The target is UPF0213 protein H16_B0156 from Cupriavidus necator.

Target sequence: MSADSAWYLYLLECTGDSIYTGITTDVARRFAEHLSGKGAKYTRSRKPIRVLGQLRFDTKSEALKAEIEIKRLSSTQKRAFCAQLPATEPAR

Starting antibody Fv, numbered sequentially along each chain: VH: QVQLQQSGPRLVRPSQTLSLTCAISGDSITSKLVAWSWIRQSPSRGLEWLGRTAYNSRWRNDYAVSVKSRITVNPDTSRNQFTLQLNSVTPEDTALYYCARDSLLKFYFDIWGQGTLVTVSS VL: QSALTQPASVSGSPGQSITISCTGTSSLIGDNRFLSWYQQHPDKAPKVLLYEVSKRASGVSSRFSGSKSGNTASLTISGLQAEDQADYHCSSLGGGNRWVFGGGTKLTVL

Here is the predicted structure of the unmutated complex.
Amino acid sequence: MSADSAWYLYLLECTGDSIYTGITTDVARRFAEHLSGKGAKYTRSRKPIRVLGQLRFDTKSEALKAEIEIKRLSSTQKRAFCAQLPATEPAR
Amino acid sequence: QVQLQQSGPRLVRPSQTLSLTCAISGDSITSKLVAWSWIRQSPSRGLEWLGRTAYNSRWRNDYAVSVKSRITVNPDTSRNQFTLQLNSVTPEDTALYYCARDSLLKFYFDIWGQGTLVTVSS
Amino acid sequence: QSALTQPASVSGSPGQSITISCTGTSSLIGDNRFLSWYQQHPDKAPKVLLYEVSKRASGVSSRFSGSKSGNTASLTISGLQAEDQADYHCSSLGGGNRWVFGGGTKLTVL
Repeated sequence: MSADSAWYLYLLECTGDSIYTGITTDVARRFAEHLSGKGAKYTRSRKPIRVLGQLRFDTKSEALKAEIEIKRLSSTQKRAFCAQLPATEPAR
Repeated sequence: QVQLQQSGPRLVRPSQTLSLTCAISGDSITSKLVAWSWIRQSPSRGLEWLGRTAYNSRWRNDYAVSVKSRITVNPDTSRNQFTLQLNSVTPEDTALYYCARDSLLKFYFDIWGQGTLVTVSS
Repeated sequence: QSALTQPASVSGSPGQSITISCTGTSSLIGDNRFLSWYQQHPDKAPKVLLYEVSKRASGVSSRFSGSKSGNTASLTISGLQAEDQADYHCSSLGGGNRWVFGGGTKLTVL
């Protein structure tokens, strides 16, 4: 399995009751980049708190389509969406 | 066009297991932004959501408290279908059973099967 | 019984407006935007009319509108027509990802 075969849509809870939505091949790495200020312009001004939820896709195209739809949701809707998601990968 | 096609027996004896199948066409059971539910309807209780299964790298099942000790919803990816298993049925389980798709983004049931009336009696 | 309470029946004449209520808790209605309404004709599966309290599903007439106040959501049907005679159900996604339906309301058009 290569990392190139999986894309993740992820949502970050940020300060100011805001939710950042993005896609990546590695959620843990991307979250760390956001925390260190090397992520998006959005999360430099609204500090990330935690990964609210994530969704795995087989292709980047599928992840991008989902990102468009999820970005239209309000913060409340994004939280409810994440509450419905299956649990993340089991702990090792 | 997304369609849900139900099948299964219409008469089940008390104490046995009720099993129904919902076949999906026009969509995949592993579609990431939906969930697949069973809902039943009776004159005494109206519409009653029973449970659902949803896929995101793993399957997540959620069940109504009233049936959680007796219900299983099983996805079958090879046949693109999902089943309802309800154990230890009584005449109180007599109802019109529906499968339905719900949207995780819009929070409603947008596609319903045709319904299967199941009678539980001796 | 159901945590969402609807009147058992309502009636109206052609051309009138009628309102069907759905009352619940703050967790199901007051602080919850995930309320939907379904129309069900005899021997047919339910069909979604409204979602997110007031948004119309594709193809649904503007005669159907929704609102909420406190812990009560309302479906309003204006310009009542004979084909509106049906059962109407409210639903909400509750805690634990558990869907709840109201008891249903039979609308009779006189």

All structures and changes in binding here are computed, not measured.

## Variant 1

Heavy-chain N56D leaves computed binding about level with the starting design and is not kept. In CDR-H2, Asn56 hydrogen-bonds to the backbone of target Gln54 and Arg56. Aspartate, which lacks the amide donor, loses these bonds but still rests against target Leu55 and Pro86, so the bonds appear dispensable.

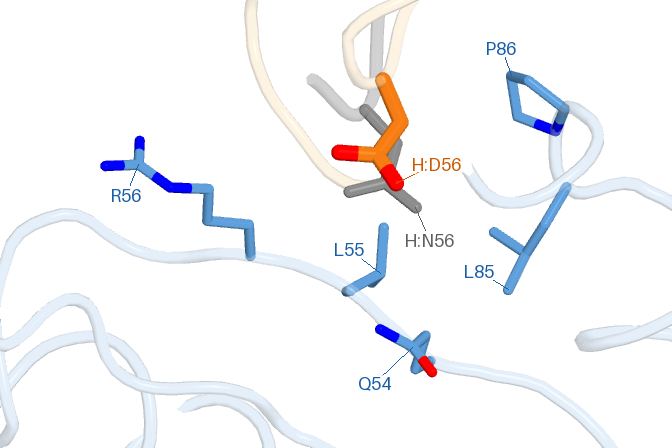
Heavy-chain N56D near target Gln54, Arg56 and Pro86, with the old side chain gray, the new one orange and target residues blue. These views use one predicted model apiece and draw its polar contacts as dashes; the description keeps to bonds found in a majority of the models.

## Variant 2

With heavy-chain N56K and F107Y, the design ranks far worse. Asn56 had bonded to the target's strand, while Phe107 in CDR-H3 lay against target Ala80 and Gln84 on a helix. The variant cannot be placed reliably on the target, so contacts cannot show which replacement is responsible.

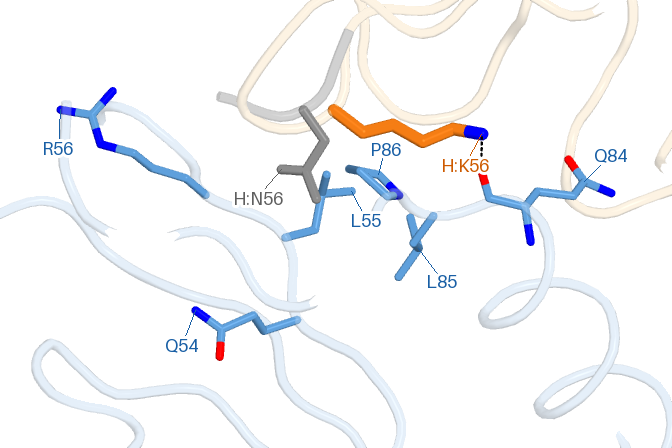
Heavy-chain N56K with target Gln54 to Arg56 and Gln84 to Pro86.

## Variant 3

Light-chain L93Q probably ranks worse. In CDR-L3, leucine's packing against target Gln84 becomes a hydrogen bond. Light-chain Phe34 leaves target Ala80, and target Arg72 gains a salt bridge with light-chain Glu52 but approaches that chain's Arg33 and Lys55. Lost packing and like charges may outweigh the new bonds.

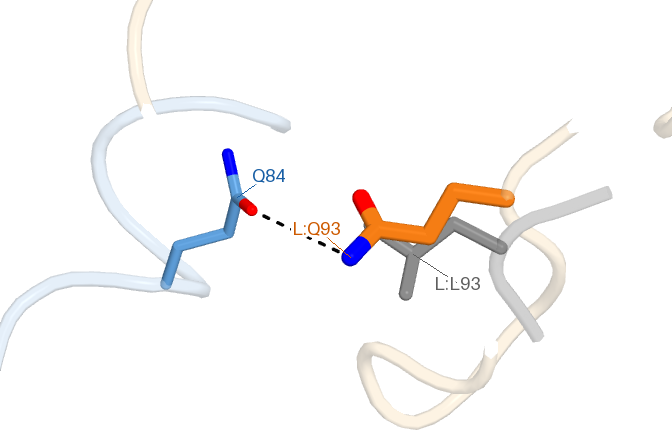
Light-chain L93Q beside target Gln84.

## Variant 4

Heavy-chain I29V and S103D make little difference to computed binding. Neither position, in CDR-H1 and CDR-H3 respectively, touches the target consistently before or after. Heavy-chain Arg58 gains a salt bridge with target Glu89, while heavy-chain Leu105 loses contact with target Glu69.

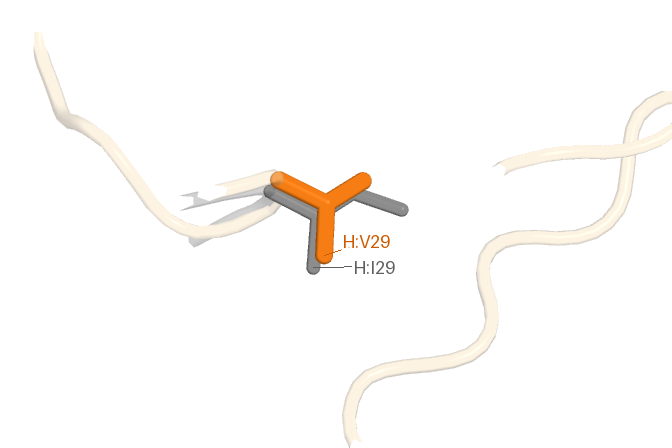
Heavy-chain I29V, with no target residue near enough to draw.

## Variant 5

Heavy-chain K32F, R58I and F107V send computed binding sharply down. Lys32 in CDR-H1 had rested on target Leu55 and Phe57, Arg58 in CDR-H2 had skimmed target Pro86 to Pro90, and Phe107 had covered target Ala80 and Gln84. No dependable model of the new complex emerges, leaving the cause open.

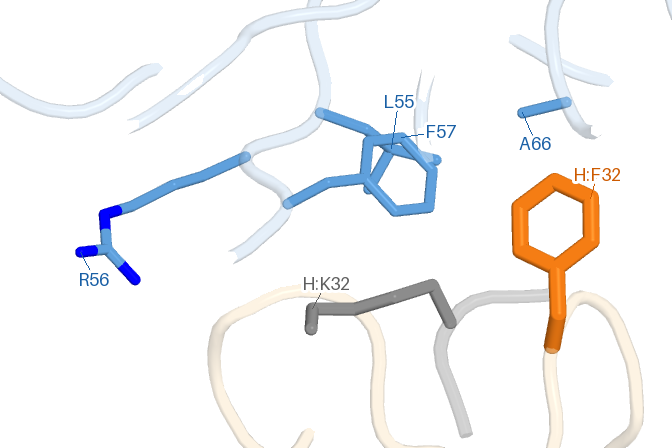
Heavy-chain K32F with target Leu55, Arg56, Phe57 and Ala66.

## Variant 6

Heavy-chain N56M and L105Y with light-chain E52Y rank slightly better, making this the best design so far. Met56 trades backbone hydrogen bonds for wider packing across target Leu55, Gln84, Leu85 and Pro86. Tyr105 in CDR-H3 keeps target Glu69 and Ile70 but loses Phe81. Tyr52 in CDR-L2 only grazes target Leu73 and Gln77, giving up glutamate's hydrogen bond to the latter. No single replacement can be credited.

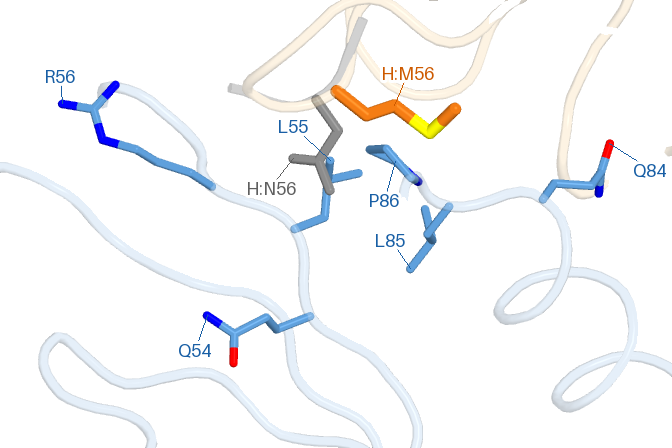
Heavy-chain N56M among target Leu55, Gln84, Leu85 and Pro86.

## Variant 7

Heavy-chain R60K is predicted to improve binding and is carried forward. Arg60 in CDR-H2 touched target Gln84 and hydrogen-bonded to the backbone of Ala83 and Leu85. Lysine instead lies along target Gln84, Leu85 and Pro86. The charge is unchanged, so the slimmer side chain may fit better where the helix gives way to a loop.

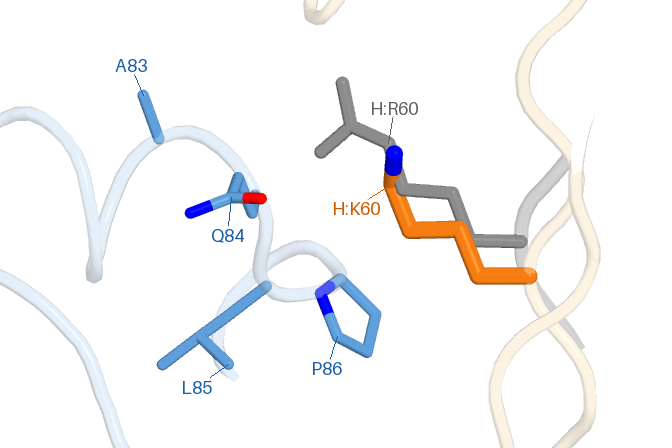
Heavy-chain R60K beside target Ala83 to Pro86.

## Variant 8

Computed binding holds about steady with heavy-chain M56N and S57V, and neither is kept. Asn56 regains its bonds to the backbone of target Gln54 and Arg56 but lets go of Gln84 and Leu85. Where Ser57 only brushed target Arg56, valine contacts Arg56, Thr88 and Pro90. The gains and losses may cancel.

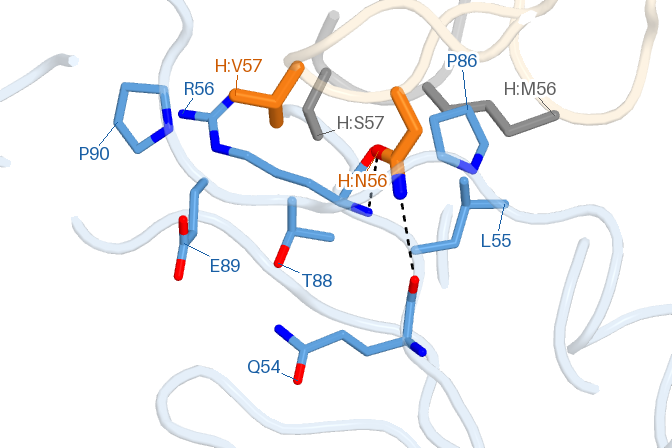
Heavy-chain M56N and S57V with target Gln54, Arg56, Pro86, Thr88 and Pro90.

## Variant 9

Together, heavy-chain S57N, K60R and Y105L are predicted to impair binding. Asn57 adds hydrogen bonds to the backbone of target Gln54 and Arg56, and Leu105 recovers target Phe81. Arg60 exchanges lysine's packing for bonds to the backbone of target Gln84 and Leu85. Given variant 7, arginine is a plausible cause, though it is not isolated here.

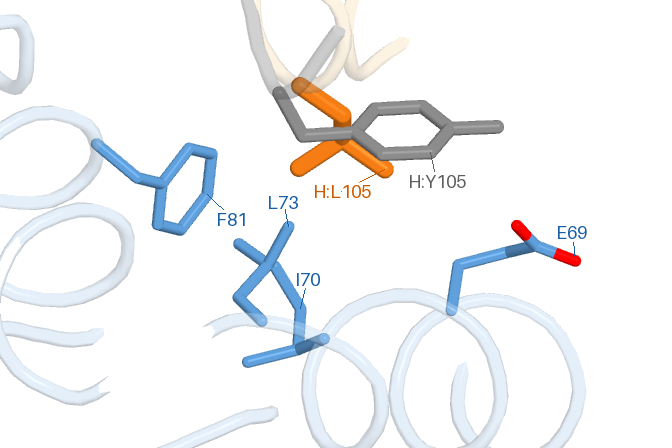
Heavy-chain Y105L among target Glu69, Ile70, Leu73 and Phe81.

## Variant 10

Heavy-chain L104N and Y105R plus light-chain N97S rank far worse. In CDR-H3, Asn104 scarcely reaches target Phe81 and Gln84, which leucine covered, and Arg105 forms a salt bridge with target Glu69 but leaves Ile70. Ser97 in CDR-L3 loses asparagine's bond to the backbone of target Ala83. The salt bridge seems a poor substitute for the lost contacts, many of them nonpolar.

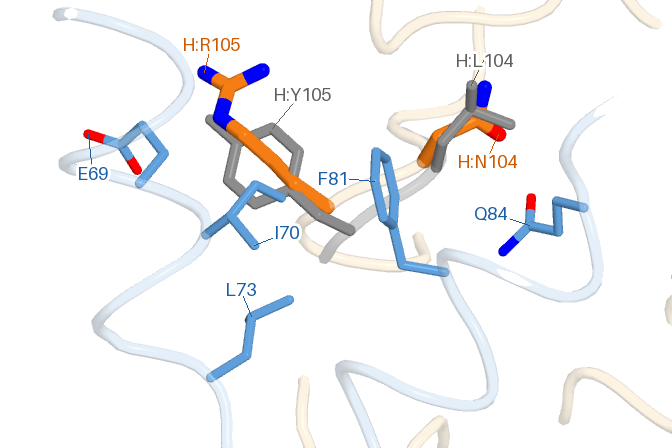
Heavy-chain Y105R and L104N with target Glu69, Ile70, Phe81 and Gln84.

## Variant 11

With heavy-chain L104W and light-chain L93H and N97M, computed binding goes down steeply. Trp104 keeps leucine's contacts and adds target Leu85, but heavy-chain Met56 loses target Gln84 and Leu85, perhaps crowded out by the large ring. His93 largely withdraws from target Gln84, and Met97 lacks asparagine's hydrogen bond to target Ala83.

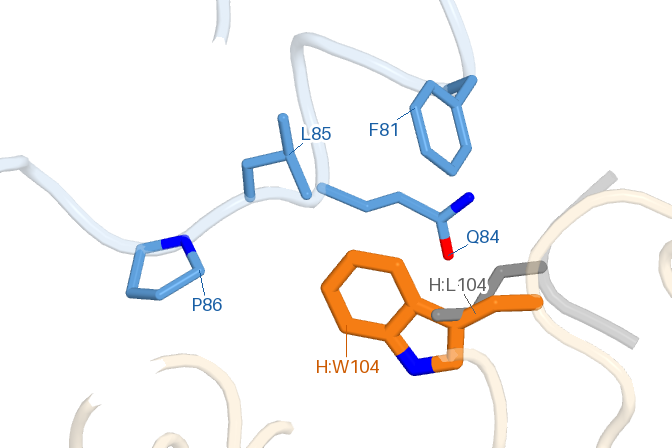
Heavy-chain L104W near target Phe81, Gln84, Leu85 and Pro86.

## Variant 12

Heavy-chain M56F, L104S and F107Q are predicted to impair binding greatly. Phe56 meets the same target residues as methionine. Ser104 keeps its backbone bond to target Gln84 but loses the packing there, and Gln107 makes only glancing contacts where phenylalanine lay against target Gln77 and Ala80. Reduced hydrophobic cover on this helix is a likely explanation.

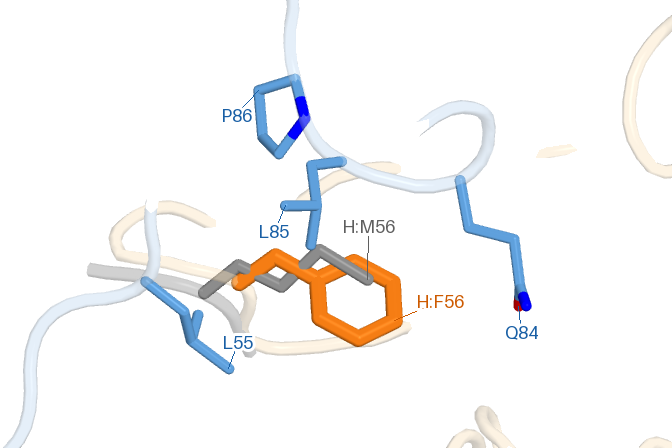
Heavy-chain M56F with target Leu55 and Gln84 to Pro86.

## Variant 13

Heavy-chain Y105I and light-chain R33E nudge computed binding up, and both join the best design so far. Ile105 keeps target Glu69 and swaps Ile70 for the hydrophobic Leu73 and Phe81. In CDR-L1, Glu33 hydrogen-bonds to target Gln77, which arginine hardly reached. Either change could explain the slight gain.

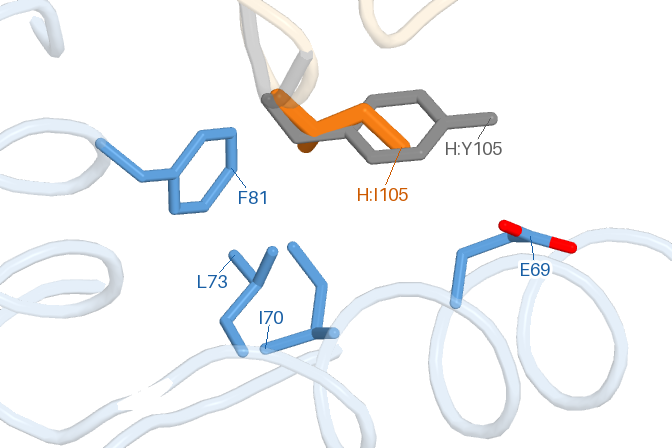
Heavy-chain Y105I among target Glu69, Ile70, Leu73 and Phe81.

## Variant 14

On its own, heavy-chain K60R ranks worse. Arginine bonds to the backbone of target Ala83 and Leu85 but loses lysine's packing against Leu85, and heavy-chain Ser57 loses its bond to the backbone of target Arg56. As in variant 7, fit appears to matter more here than arginine's hydrogen bonds.

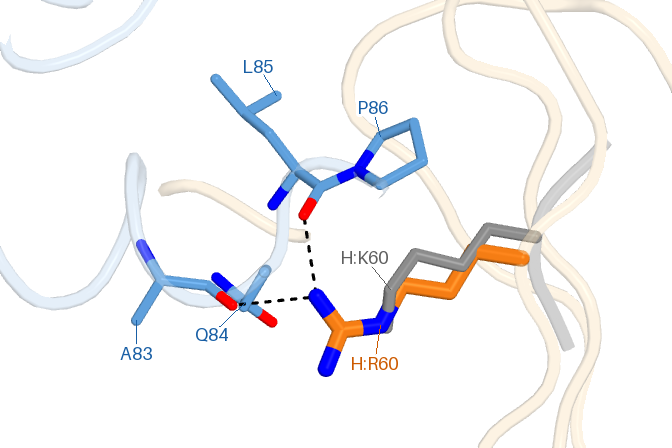
Heavy-chain K60R beside target Ala83 to Pro86.

## Variant 15

Heavy-chain M56N with light-chain D31S and Y52E leaves the ranking essentially unchanged and is not adopted. Asn56 again trades some packing for bonds to the target's strand. Glu52 hydrogen-bonds to target Gln77, against which tyrosine had rested, and position 31 in CDR-L1 has no lasting contact either way.

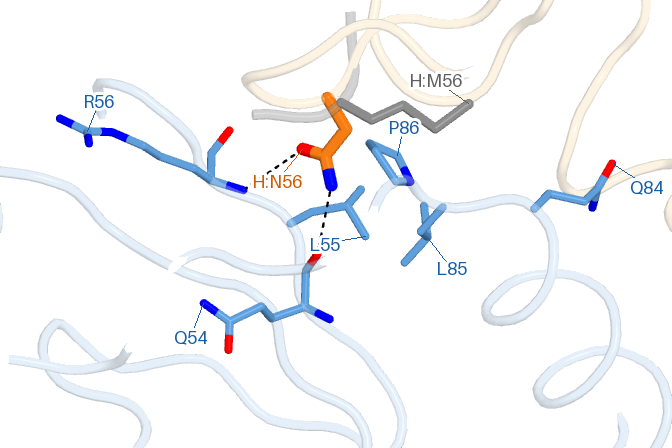
Heavy-chain M56N with target Gln54 to Arg56 and Gln84 to Pro86.

## Variant 16

Heavy-chain K60F brings computed binding down. The ring touches target Gln84 and Pro86 but misses Leu85, which lysine reached, and heavy-chain Met56 loses target Gln84 and Pro86. Hydrophobic bulk alone seems insufficient, and lysine's flexibility or charge may also matter.

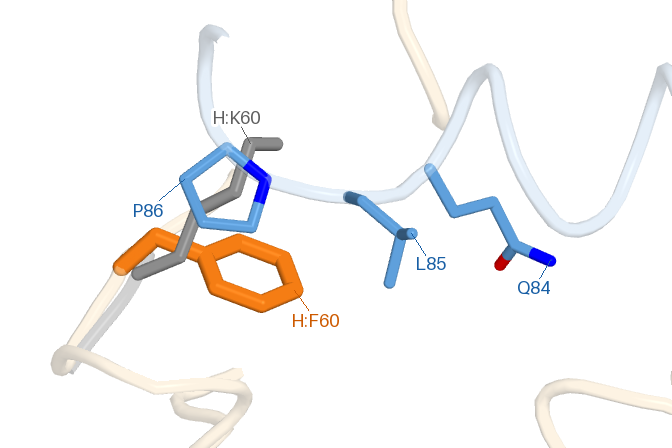
Heavy-chain K60F beside target Gln84, Leu85 and Pro86.

## The final design

The overall best is variant 13, which ranks far better than the start. It carries heavy-chain N56M, R60K and L105I, and light-chain R33E and E52Y.

Final sequence: VH: QVQLQQSGPRLVRPSQTLSLTCAISGDSITSKLVAWSWIRQSPSRGLEWLGRTAYMSRWKNDYAVSVKSRITVNPDTSRNQFTLQLNSVTPEDTALYYCARDSLIKFYFDIWGQGTLVTVSS VL: QSALTQPASVSGSPGQSITISCTGTSSLIGDNEFLSWYQQHPDKAPKVLLYYVSKRASGVSSRFSGSKSGNTASLTISGLQAEDQADYHCSSLGGGNRWVFGGGTKLTVL

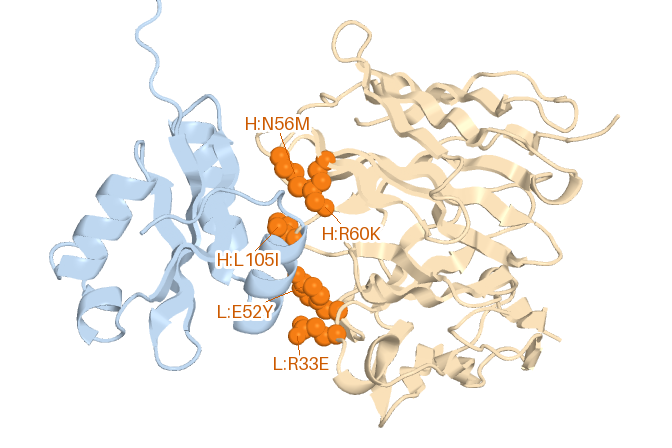
The final complex, with the target pale blue, the binder pale orange and side chains that differ from the start as orange spheres.

## What this target wants

The predictions favor nonpolar CDR-H3 side chains over target Leu73, Ala80, Phe81 and Gln84, supplied by heavy-chain Leu104, Ile105 and Phe107. Heavy-chain Leu33 and light-chain Phe34 extend this cover. Around it, hydrogen bonds link heavy-chain Arg52 to target Gln84, light-chain Glu33 to target Gln77, and light-chain Asn97 to the backbone of target Ala83, while heavy-chain Lys32 meets the target's strand at Arg56 and Phe57.

Along target Gln84 to Pro86, the predictions favor slender, flexible side chains. The clearest evidence is at heavy-chain position 60, where lysine outranks arginine and phenylalanine in single replacements. Heavy-chain position 56 appears more tolerant, accepting methionine, asparagine or aspartate.

The predictions argue against trading packing for extra polar bonds in expectation of a gain. Every variant that replaces heavy-chain Leu104, heavy-chain Phe107 or light-chain Asn97 ranks far worse, so these are best retained, although none is tested alone.